# Designing a minibinder for a Vagococcus Cof-like hydrolase

The target is a Cof-like hydrolase from Vagococcus.

Target sequence: MKNIKGFAFFDLDGTLLNHQSEVDEQVASALVALKNNGIIPVIATGRTNTEIQHVLDDTVIESSITMNGQYVLFEGEEIYSDLISSDIIDKMLQKTAEKGHQLGLYNEKGITISEQTPAVKVAYEYIHQGMPEENAKRHWEEPINMMLIIGKDQDAFYHKHFPKLTFFRNGPYTIDVISKGGSKGRGVAKFVEHIGLTDIPTYGFGDGPNDMDLLAACDYKIAMGNAIPALKEQADFVTKANTDNGIVHALKRFNLI

Starting binder sequence: MTAEEFREQLMDIIYDLAYEYPDKLEALMELKDRLVDWAENGDPDDPPTIEQARAEIQEILNS

This is the structural model for those sequences.
Amino acid sequence: MKNIKGFAFFDLDGTLLNHQSEVDEQVASALVALKNNGIIPVIATGRTNTEIQHVLDDTVIESSITMNGQYVLFEGEEIYSDLISSDIIDKMLQKTAEKGHQLGLYNEKGITISEQTPAVKVAYEYIHQGMPEENAKRHWEEPINMMLIIGKDQDAFYHKHFPKLTFFRNGPYTIDVISKGGSKGRGVAKFVEHIGLTDIPTYGFGDGPNDMDLLAACDYKIAMGNAIPALKEQADFVTKANTDNGIVHALKRFNLI
Amino acid sequence: MTAEEFREQLMDIIYDLAYEYPDKLEALMELKDRLVDWAENGDPDDPPTIEQARAEIQEILNS
């Protein structure tokens, strides 16, 4: 085992990524310095693994918590995977169709959509992604970790009919849907449990509602300047915005670089 | 108008219009991309204006 001195968990959208969904050069350089100091950087995101390849290519990060904690890689090896049952997916396909909504099916290999519609095109343009391939029956052929509801409303309807799922509204057009009790924070717990090291500090960086449990799971809680008020209230330190070099500022503040 | 001002004031409006008017989706997305590129990479002495952007949006909706 290498001489690990800590783990730093970074949300992507609104945290590590800029408005172009890219990692700024200064941030990428800071991650190198962080890793050289013995602090392992780890992605903690709602995105799936095919949506983060550019971050892995542009930085020294090798470990990730994806799909809001449903899937965990340590240095490229799968150490945790939580699945949504095919029966639940069939029911969600029916319920989204009843509302004129569409459903994305996610695993570590990619995304498919129940129906390619203009609403789906807008939703994926909003998150800087192309239109997913249409396949409403993918869950019959492959395990599925997360669903994405394409819809601007009806949140309470979905919560009522699926009390054993966890929902995170992700911008105006989409809802992330994962297992009951799932969160980025549970992903951190699975990651730390697998590593088995004690007394190793953890640092969490986030901005949005699905980062509440991420920060709660970490010893040191850092909210971005652009974070929602609830996250800032929970944080040990509020850094500058993601567009104002907030990651580098926080890393220096905690003497990690 | 800078690209940052565009993102703050018009970007979400354009996405919502594309969601509501699917027959205008392609034109609205092309306008969004062009205005951002103009603001970021265009002539600094001739930036896009909010009035110009709103007029182009309205023209698309009326077409």

All structures and changes in binding described here come from computation, not experiment.

1. Q: What do L10A, Y19W and L25F do to the starting binder? Leu10 in helix 1 has no steady target contact, while Tyr19 in the same helix rests on target Ala119, Val122, Lys152 and Tyr173. Leu25 in helix 2 meets target Pro118, Lys121 and Val122. A: Computed binding goes up sharply, and this variant becomes the reference. Trp19 keeps the tyrosine's partners and adds target Ile150 and Gly151, Phe25 trades Pro118 for Glu125, and Ala10 makes no lasting contact. The larger rings probably cover more of the surface around Val122, though their contributions cannot be separated.

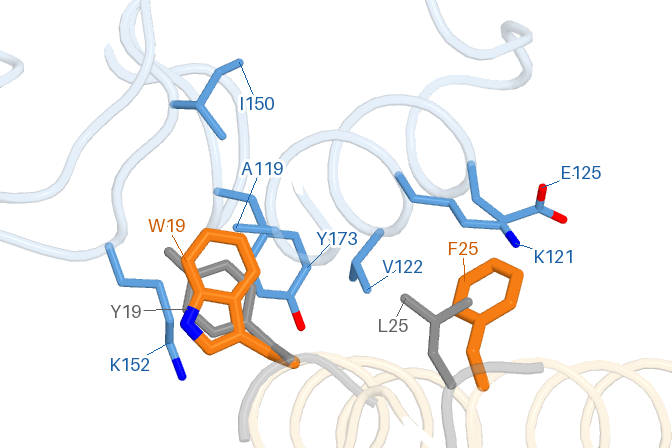
Y19W and L25F near target Ala119, Lys121, Val122, Glu125, Ile150, Lys152 and Tyr173, with old side chains gray, new ones orange and target residues blue. Here and below, any dashes link polar atoms that lie close in one sampled model; the text goes by what most predictions agree on, which may be fewer bonds.

2. Q: How does the binder fare with M11I, Y15F and E26D? In helix 1, Met11 has no steady partner and Tyr15 lies against target Glu125, Tyr126 and Tyr173. Glu26 in helix 2 forms a salt bridge with target Lys121. A: The modelled interface improves, and all three edits enter the reference. Phe15 keeps the same neighbors and gains a backbone hydrogen bond to Tyr173, while Ile11 grazes Tyr126 and Asp26 only brushes Lys121. Neither the tyrosine hydroxyl nor that salt bridge seems essential.

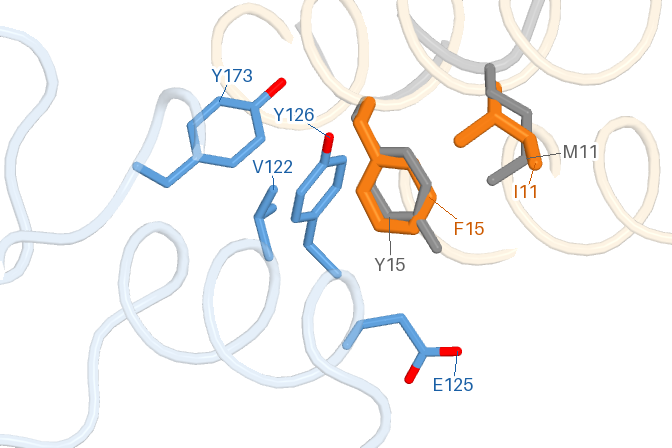
Y15F and M11I with target Val122, Glu125, Tyr126 and Tyr173.

3. Q: What follows from E4D, W38E and D46N? Binder Glu4, early in helix 1, hydrogen-bonds to target His19. Trp38 in helix 2 and Asp46 in a loop have no steady target contact. A: Computed binding is essentially unchanged, so the reference stays. The shorter Asp4 bonds to target Thr243 instead, and the other two positions remain uninvolved. One hydrogen bond may simply replace another.

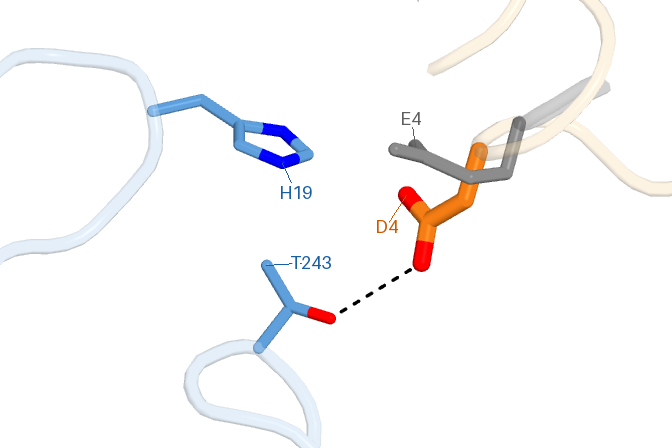
E4D with target His19 and Thr243.

4. Q: What happens with E4S, I11L and F15K? Binder Glu4 bonds to target His19, Ile11 grazes target Tyr126, and Phe15 sits against target Glu125, Tyr126 and Tyr173. A: This variant is predicted to diminish binding greatly and is dropped. No reliable bound arrangement emerges, so new contacts cannot be described. A flexible, charged lysine may be a poor substitute for a ring beside two tyrosines, although the other edits could contribute.

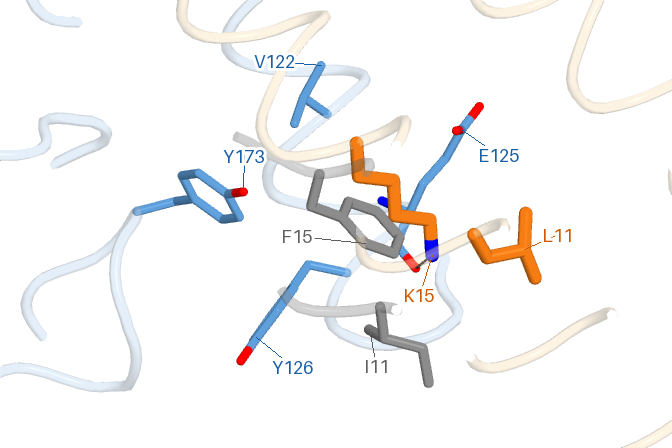
F15K and I11L with target Val122, Glu125, Tyr126 and Tyr173.

5. Q: Where do R7M, D16E and K32E lead? In helix 1, Arg7 leans on target His19, and Asp16 makes a salt bridge to target Lys152 and hydrogen bonds to target Tyr173. Lys32 in helix 2 just reaches target Glu125. A: The modelled interface deteriorates, and the reference stands. Met7 and Glu16 preserve the old contacts, Glu32 has none, and binder Glu40 now meets target Gln20. However, binder Phe15 loses its backbone bond to Tyr173 and Trp19 loses target Ile150. The longer acid at 16 may nudge these neighbors out of place.

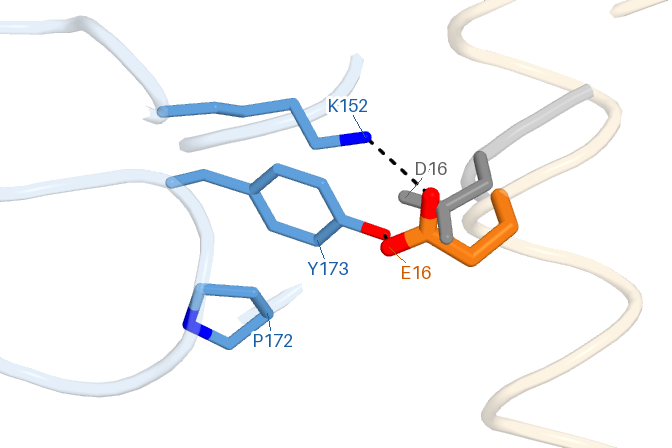
D16E with target Lys152, Pro172 and Tyr173.

6. Q: What is the effect of F15K, F25V and M29N? Binder Phe15 contacts target Glu125, Tyr126 and Tyr173. In helix 2, Phe25 covers target Lys121, Val122 and Glu125, and Met29 also touches Glu125. A: Computed binding goes down steeply, and the edits are discarded. The binder has no dependable placement on the target. Removing two rings and a methionine probably strips away much of its nonpolar contact surface.

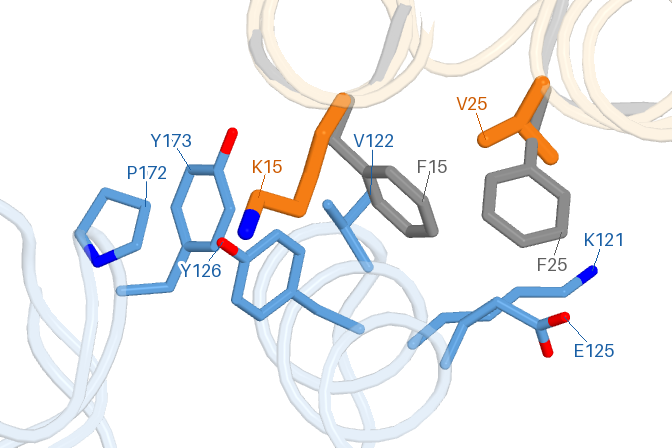
F15K and F25V, laid onto the reference pose, with target Lys121, Val122, Glu125, Tyr126, Pro172 and Tyr173.

7. Q: How do E4D, F15H and Y21H play out? Binder Glu4 bonds to target His19, Phe15 lies on target Glu125, Tyr126 and Tyr173, and loop residue Tyr21 has no steady partner. A: They are predicted to diminish binding and are not kept. His15 retains the phenylalanine's contacts and adds target Val122, Asp4 touches His19 and bonds to target Thr243, and His21 stays free. Binder Ile11 also settles on Tyr126, and Lys32 pairs with Glu125. These contacts do not explain the loss, though a smaller, more polar ring may suit the site less well.

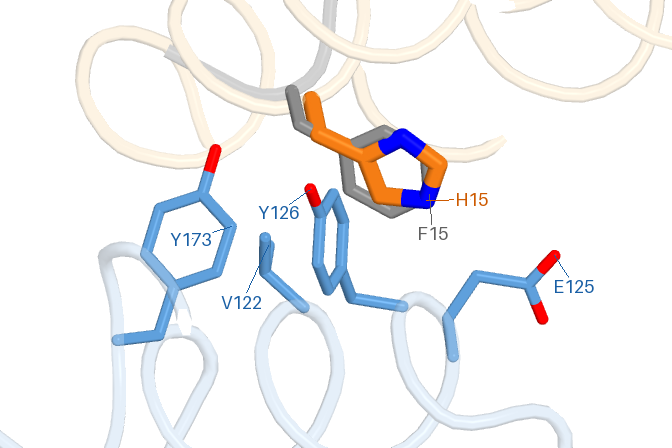
F15H with target Val122, Glu125, Tyr126 and Tyr173.

8. Q: What comes of E4L, R7M and F25A? Binder Glu4 and Arg7 both engage target His19, and Phe25 spans target Lys121, Val122 and Glu125. A: The modelled interface deteriorates badly, leaving the reference in place. Leu4 and Met7 hold no steady contact, and Ala25 hardly reaches Val122. Binder Asp26 and Lys32 form salt bridges to Lys121 and Glu125, while Asp33 comes close to the like-charged Glu125. The new bridges apparently cannot offset lost contact at two separate patches.

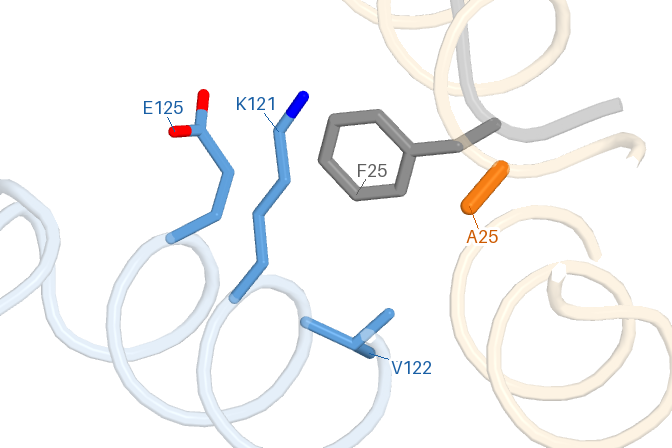
F25A with target Lys121, Val122 and Glu125.

9. Q: How does the binder respond to R7S, I11Y and F15R? Its Arg7 rests on target His19, Ile11 brushes target Tyr126, and Phe15 meets target Glu125, Tyr126 and Tyr173. A: Computed binding goes down a long way, no trustworthy pose is found, and the variant is set aside. Arginine could in principle pair with Glu125, but as with lysine, the result suggests that charge does not replace the ring. The other two edits may share the blame.

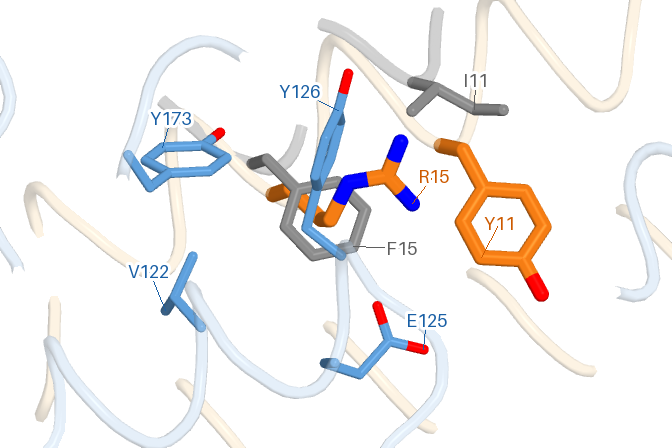
F15R and I11Y with target Val122, Glu125, Tyr126 and Tyr173.

10. Q: What do A3V, E4D and L17A bring to helix 1? Binder Ala3 and Leu17 have no steady target contact, and Glu4 bonds to target His19. A: This combination is predicted to boost binding and becomes the reference. Asp4 both hydrogen-bonds to and rests against target Thr243, while Val3 and Ala17 stay off the target. E4D brought no net gain in variants 3 and 7, so it cannot take the credit alone. The other edits may subtly adjust how the helix sits.

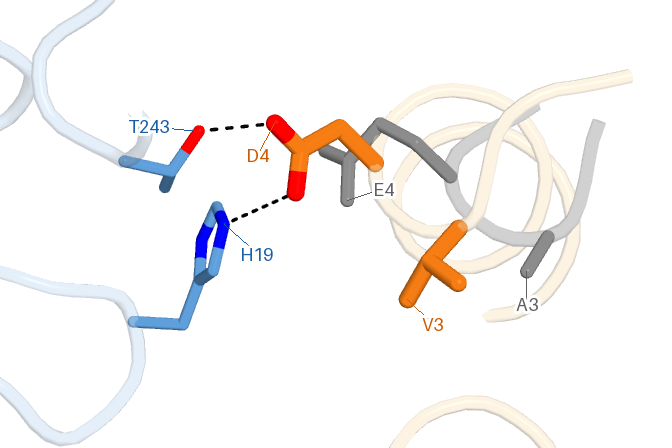
E4D and A3V with target His19 and Thr243.

11. Q: What results from R7E, F15W and D16I? Binder Arg7 now hydrogen-bonds to target His19 as well as touching it. Phe15 contacts target Glu125, Tyr126 and Tyr173, and Asp16 bonds to target Lys152 and Tyr173. A: The modelled interface deteriorates severely, and the reference holds. The binder shifts: Glu7 loses His19, Trp15 exchanges Tyr173 for target Val122, and Ile16 only grazes Tyr173. Binder Trp19 moves off target Ala119 onto Ala123 and Tyr126, and Glu20 takes over Lys152. Binder Asp4 and Asp12 lose their bonds to target Thr243 and Tyr126. Isoleucine cannot make the aspartate's side-chain bonds, which, together with the bulkier ring, may unseat the helix.

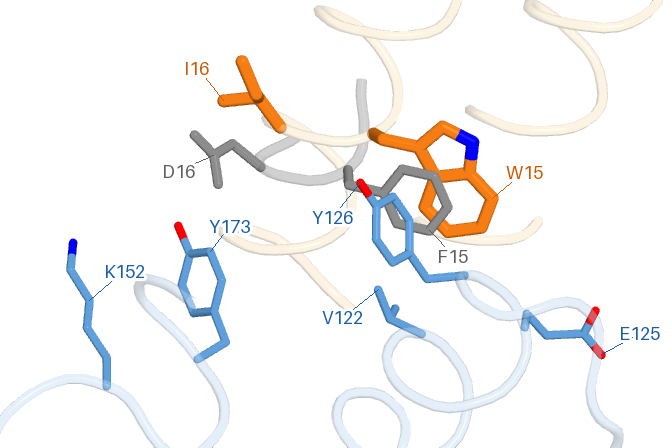
F15W and D16I with target Val122, Glu125, Tyr126, Lys152 and Tyr173.

12. Q: What about F15R, W19H and F25M? Binder Phe15 lies on target Glu125, Tyr126 and Tyr173, and Phe25 on target Lys121, Val122 and Glu125. Trp19 reaches target Ala119, Val122, Ile150, Gly151, Lys152 and Tyr173. A: Computed binding goes down drastically, and none of the edits is retained. The binder's position becomes too uncertain to assign contacts. Replacing all three large rings probably removes the core of the interface.

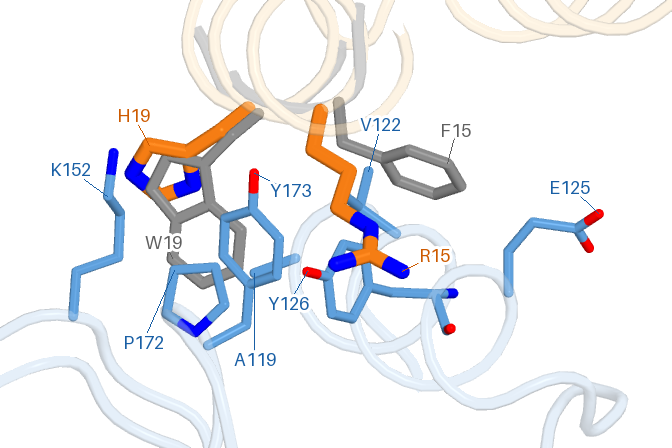
W19H and F15R, laid onto the reference pose, with target Ala119, Val122, Glu125, Tyr126, Lys152, Pro172 and Tyr173.

13. Q: What changes with D4S, P22W and E40V? Binder Asp4 bonds to target Thr243, and Pro22, in the loop after helix 1, touches target Pro118. Glu40 in helix 2 skims target His19 and Gln20. A: The variant is predicted to diminish binding, so the reference remains. Ser4 bonds to His19, Val40 has no steady contact, and Trp22 adds target Ala119, but binder Trp19 loses target Ile150. Swapping a rigid proline for a bulky ring may disturb the loop and nearby Trp19.

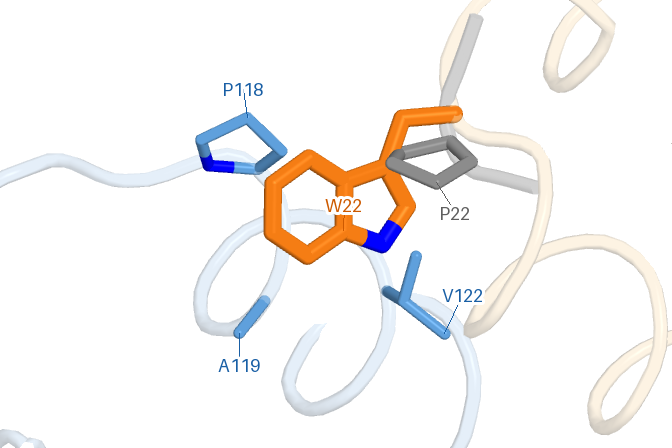
P22W with target Pro118, Ala119 and Val122.

14. Q: How do D4S, R7V and F25D compare with the reference? Binder Asp4 and Arg7 bond to target Thr243 and His19 respectively, and Phe25 covers target Lys121, Val122 and Glu125. A: Computed binding goes down, and the edits are left behind. Ser4 keeps the Thr243 bond, while Val7 touches His19 without bonding. Asp25 and binder Asp26 both pair with Lys121, and binder Glu40 bonds to target Gln20. Yet Asp25 leaves Val122 and sits near the negative Glu125, which probably outweighs those gains.

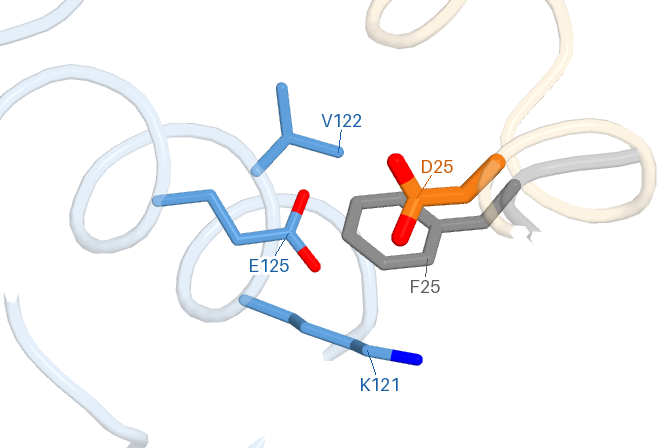
F25D with target Lys121, Val122 and Glu125.

15. Q: What do F15S, A18S and E40R yield? Binder Phe15 meets target Glu125, Tyr126 and Tyr173, Ala18 in helix 1 sits against target Val122, and Glu40 skims target His19 and Gln20. A: The modelled interface deteriorates greatly, with no credible pose, and the reference is kept. Ser15 probably leaves a gap where the ring was, and Ser18 would put a hydroxyl against a nonpolar valine.

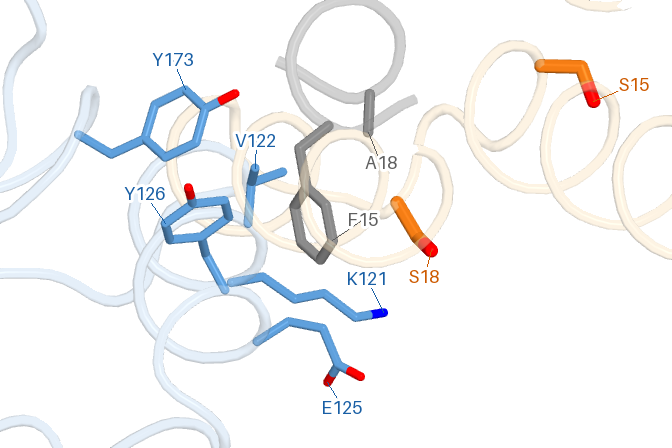
F15S and A18S, laid onto the reference pose, with target Lys121, Val122, Glu125, Tyr126 and Tyr173.

16. Q: What is the outcome of R7L, F15H and F25D? Binder Arg7 bonds to target His19, Phe15 contacts target Glu125, Tyr126 and Tyr173, and Phe25 contacts target Lys121, Val122 and Glu125. A: They are predicted to diminish binding sharply and are not adopted. Leu7 touches His19 without bonding, and His15 keeps the ring's contacts and bonds to the Tyr126 backbone. Asp25 again pairs with Lys121 but lies near Glu125, and binder Asp26 and Glu40 gain bonds to Lys121 and target Gln20. Extra polar bonds seem a poor exchange for two nonpolar rings.

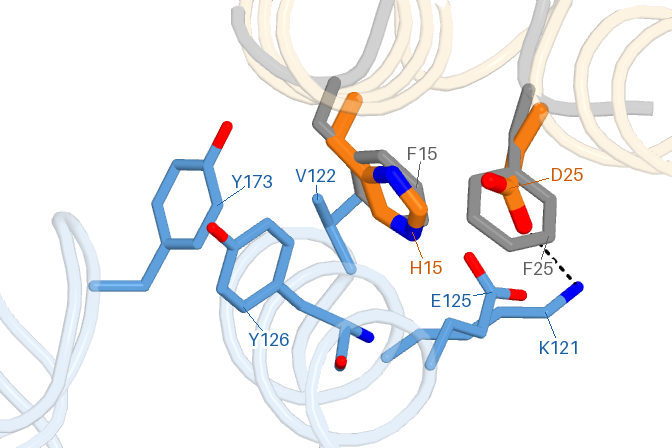
F15H and F25D with target Lys121, Val122, Glu125, Tyr126 and Tyr173.

The best design overall is variant 10, which carries L10A, Y19W, L25F, M11I, Y15F, E26D, A3V, E4D and L17A. Its computed binding is far above that of the start, and its interface is modelled with confidence.

Final binder sequence: MTVDEFREQAIDIIFDAAWEYPDKFDALMELKDRLVDWAENGDPDDPPTIEQARAEIQEILNS

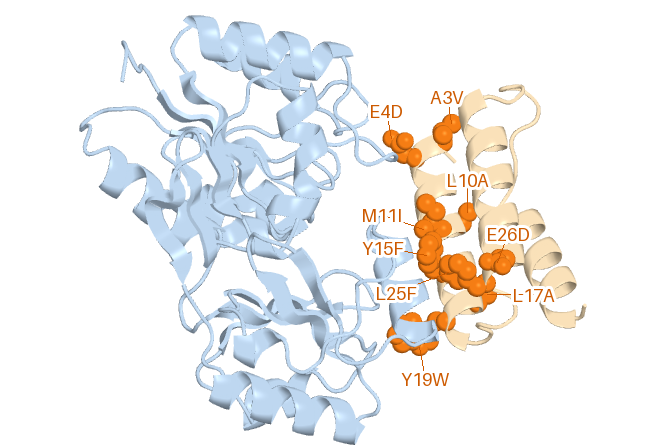
The whole final complex, with the target pale blue, the binder pale orange and side chains that differ from the start shown as orange spheres.

Although no edit is tested alone, the predictions favor three aromatic side chains on the binder: Phe15 against target Glu125, Tyr126 and Tyr173, Trp19 reaching from target Val122 to Ile150 and Tyr173, and Phe25 across target Lys121, Val122 and Glu125. Compact nonpolar residues complete this surface, with binder Ile11 on target Tyr126, Ala18 on Val122 and Pro22 on Pro118.

Around it, the favored binder has a short acid at 16 for target Lys152 and Tyr173. Its Asp4, Arg7 and Asp12 hydrogen-bond to target Thr243, His19 and Tyr126 respectively.

The predictions argue against charged or small side chains at binder positions 15 and 25, and more tentatively against histidine or tryptophan at 15, replacing Asp16, or adding bulk at 22. New salt bridges do not rescue computed binding in any variant that gives up one of the three rings.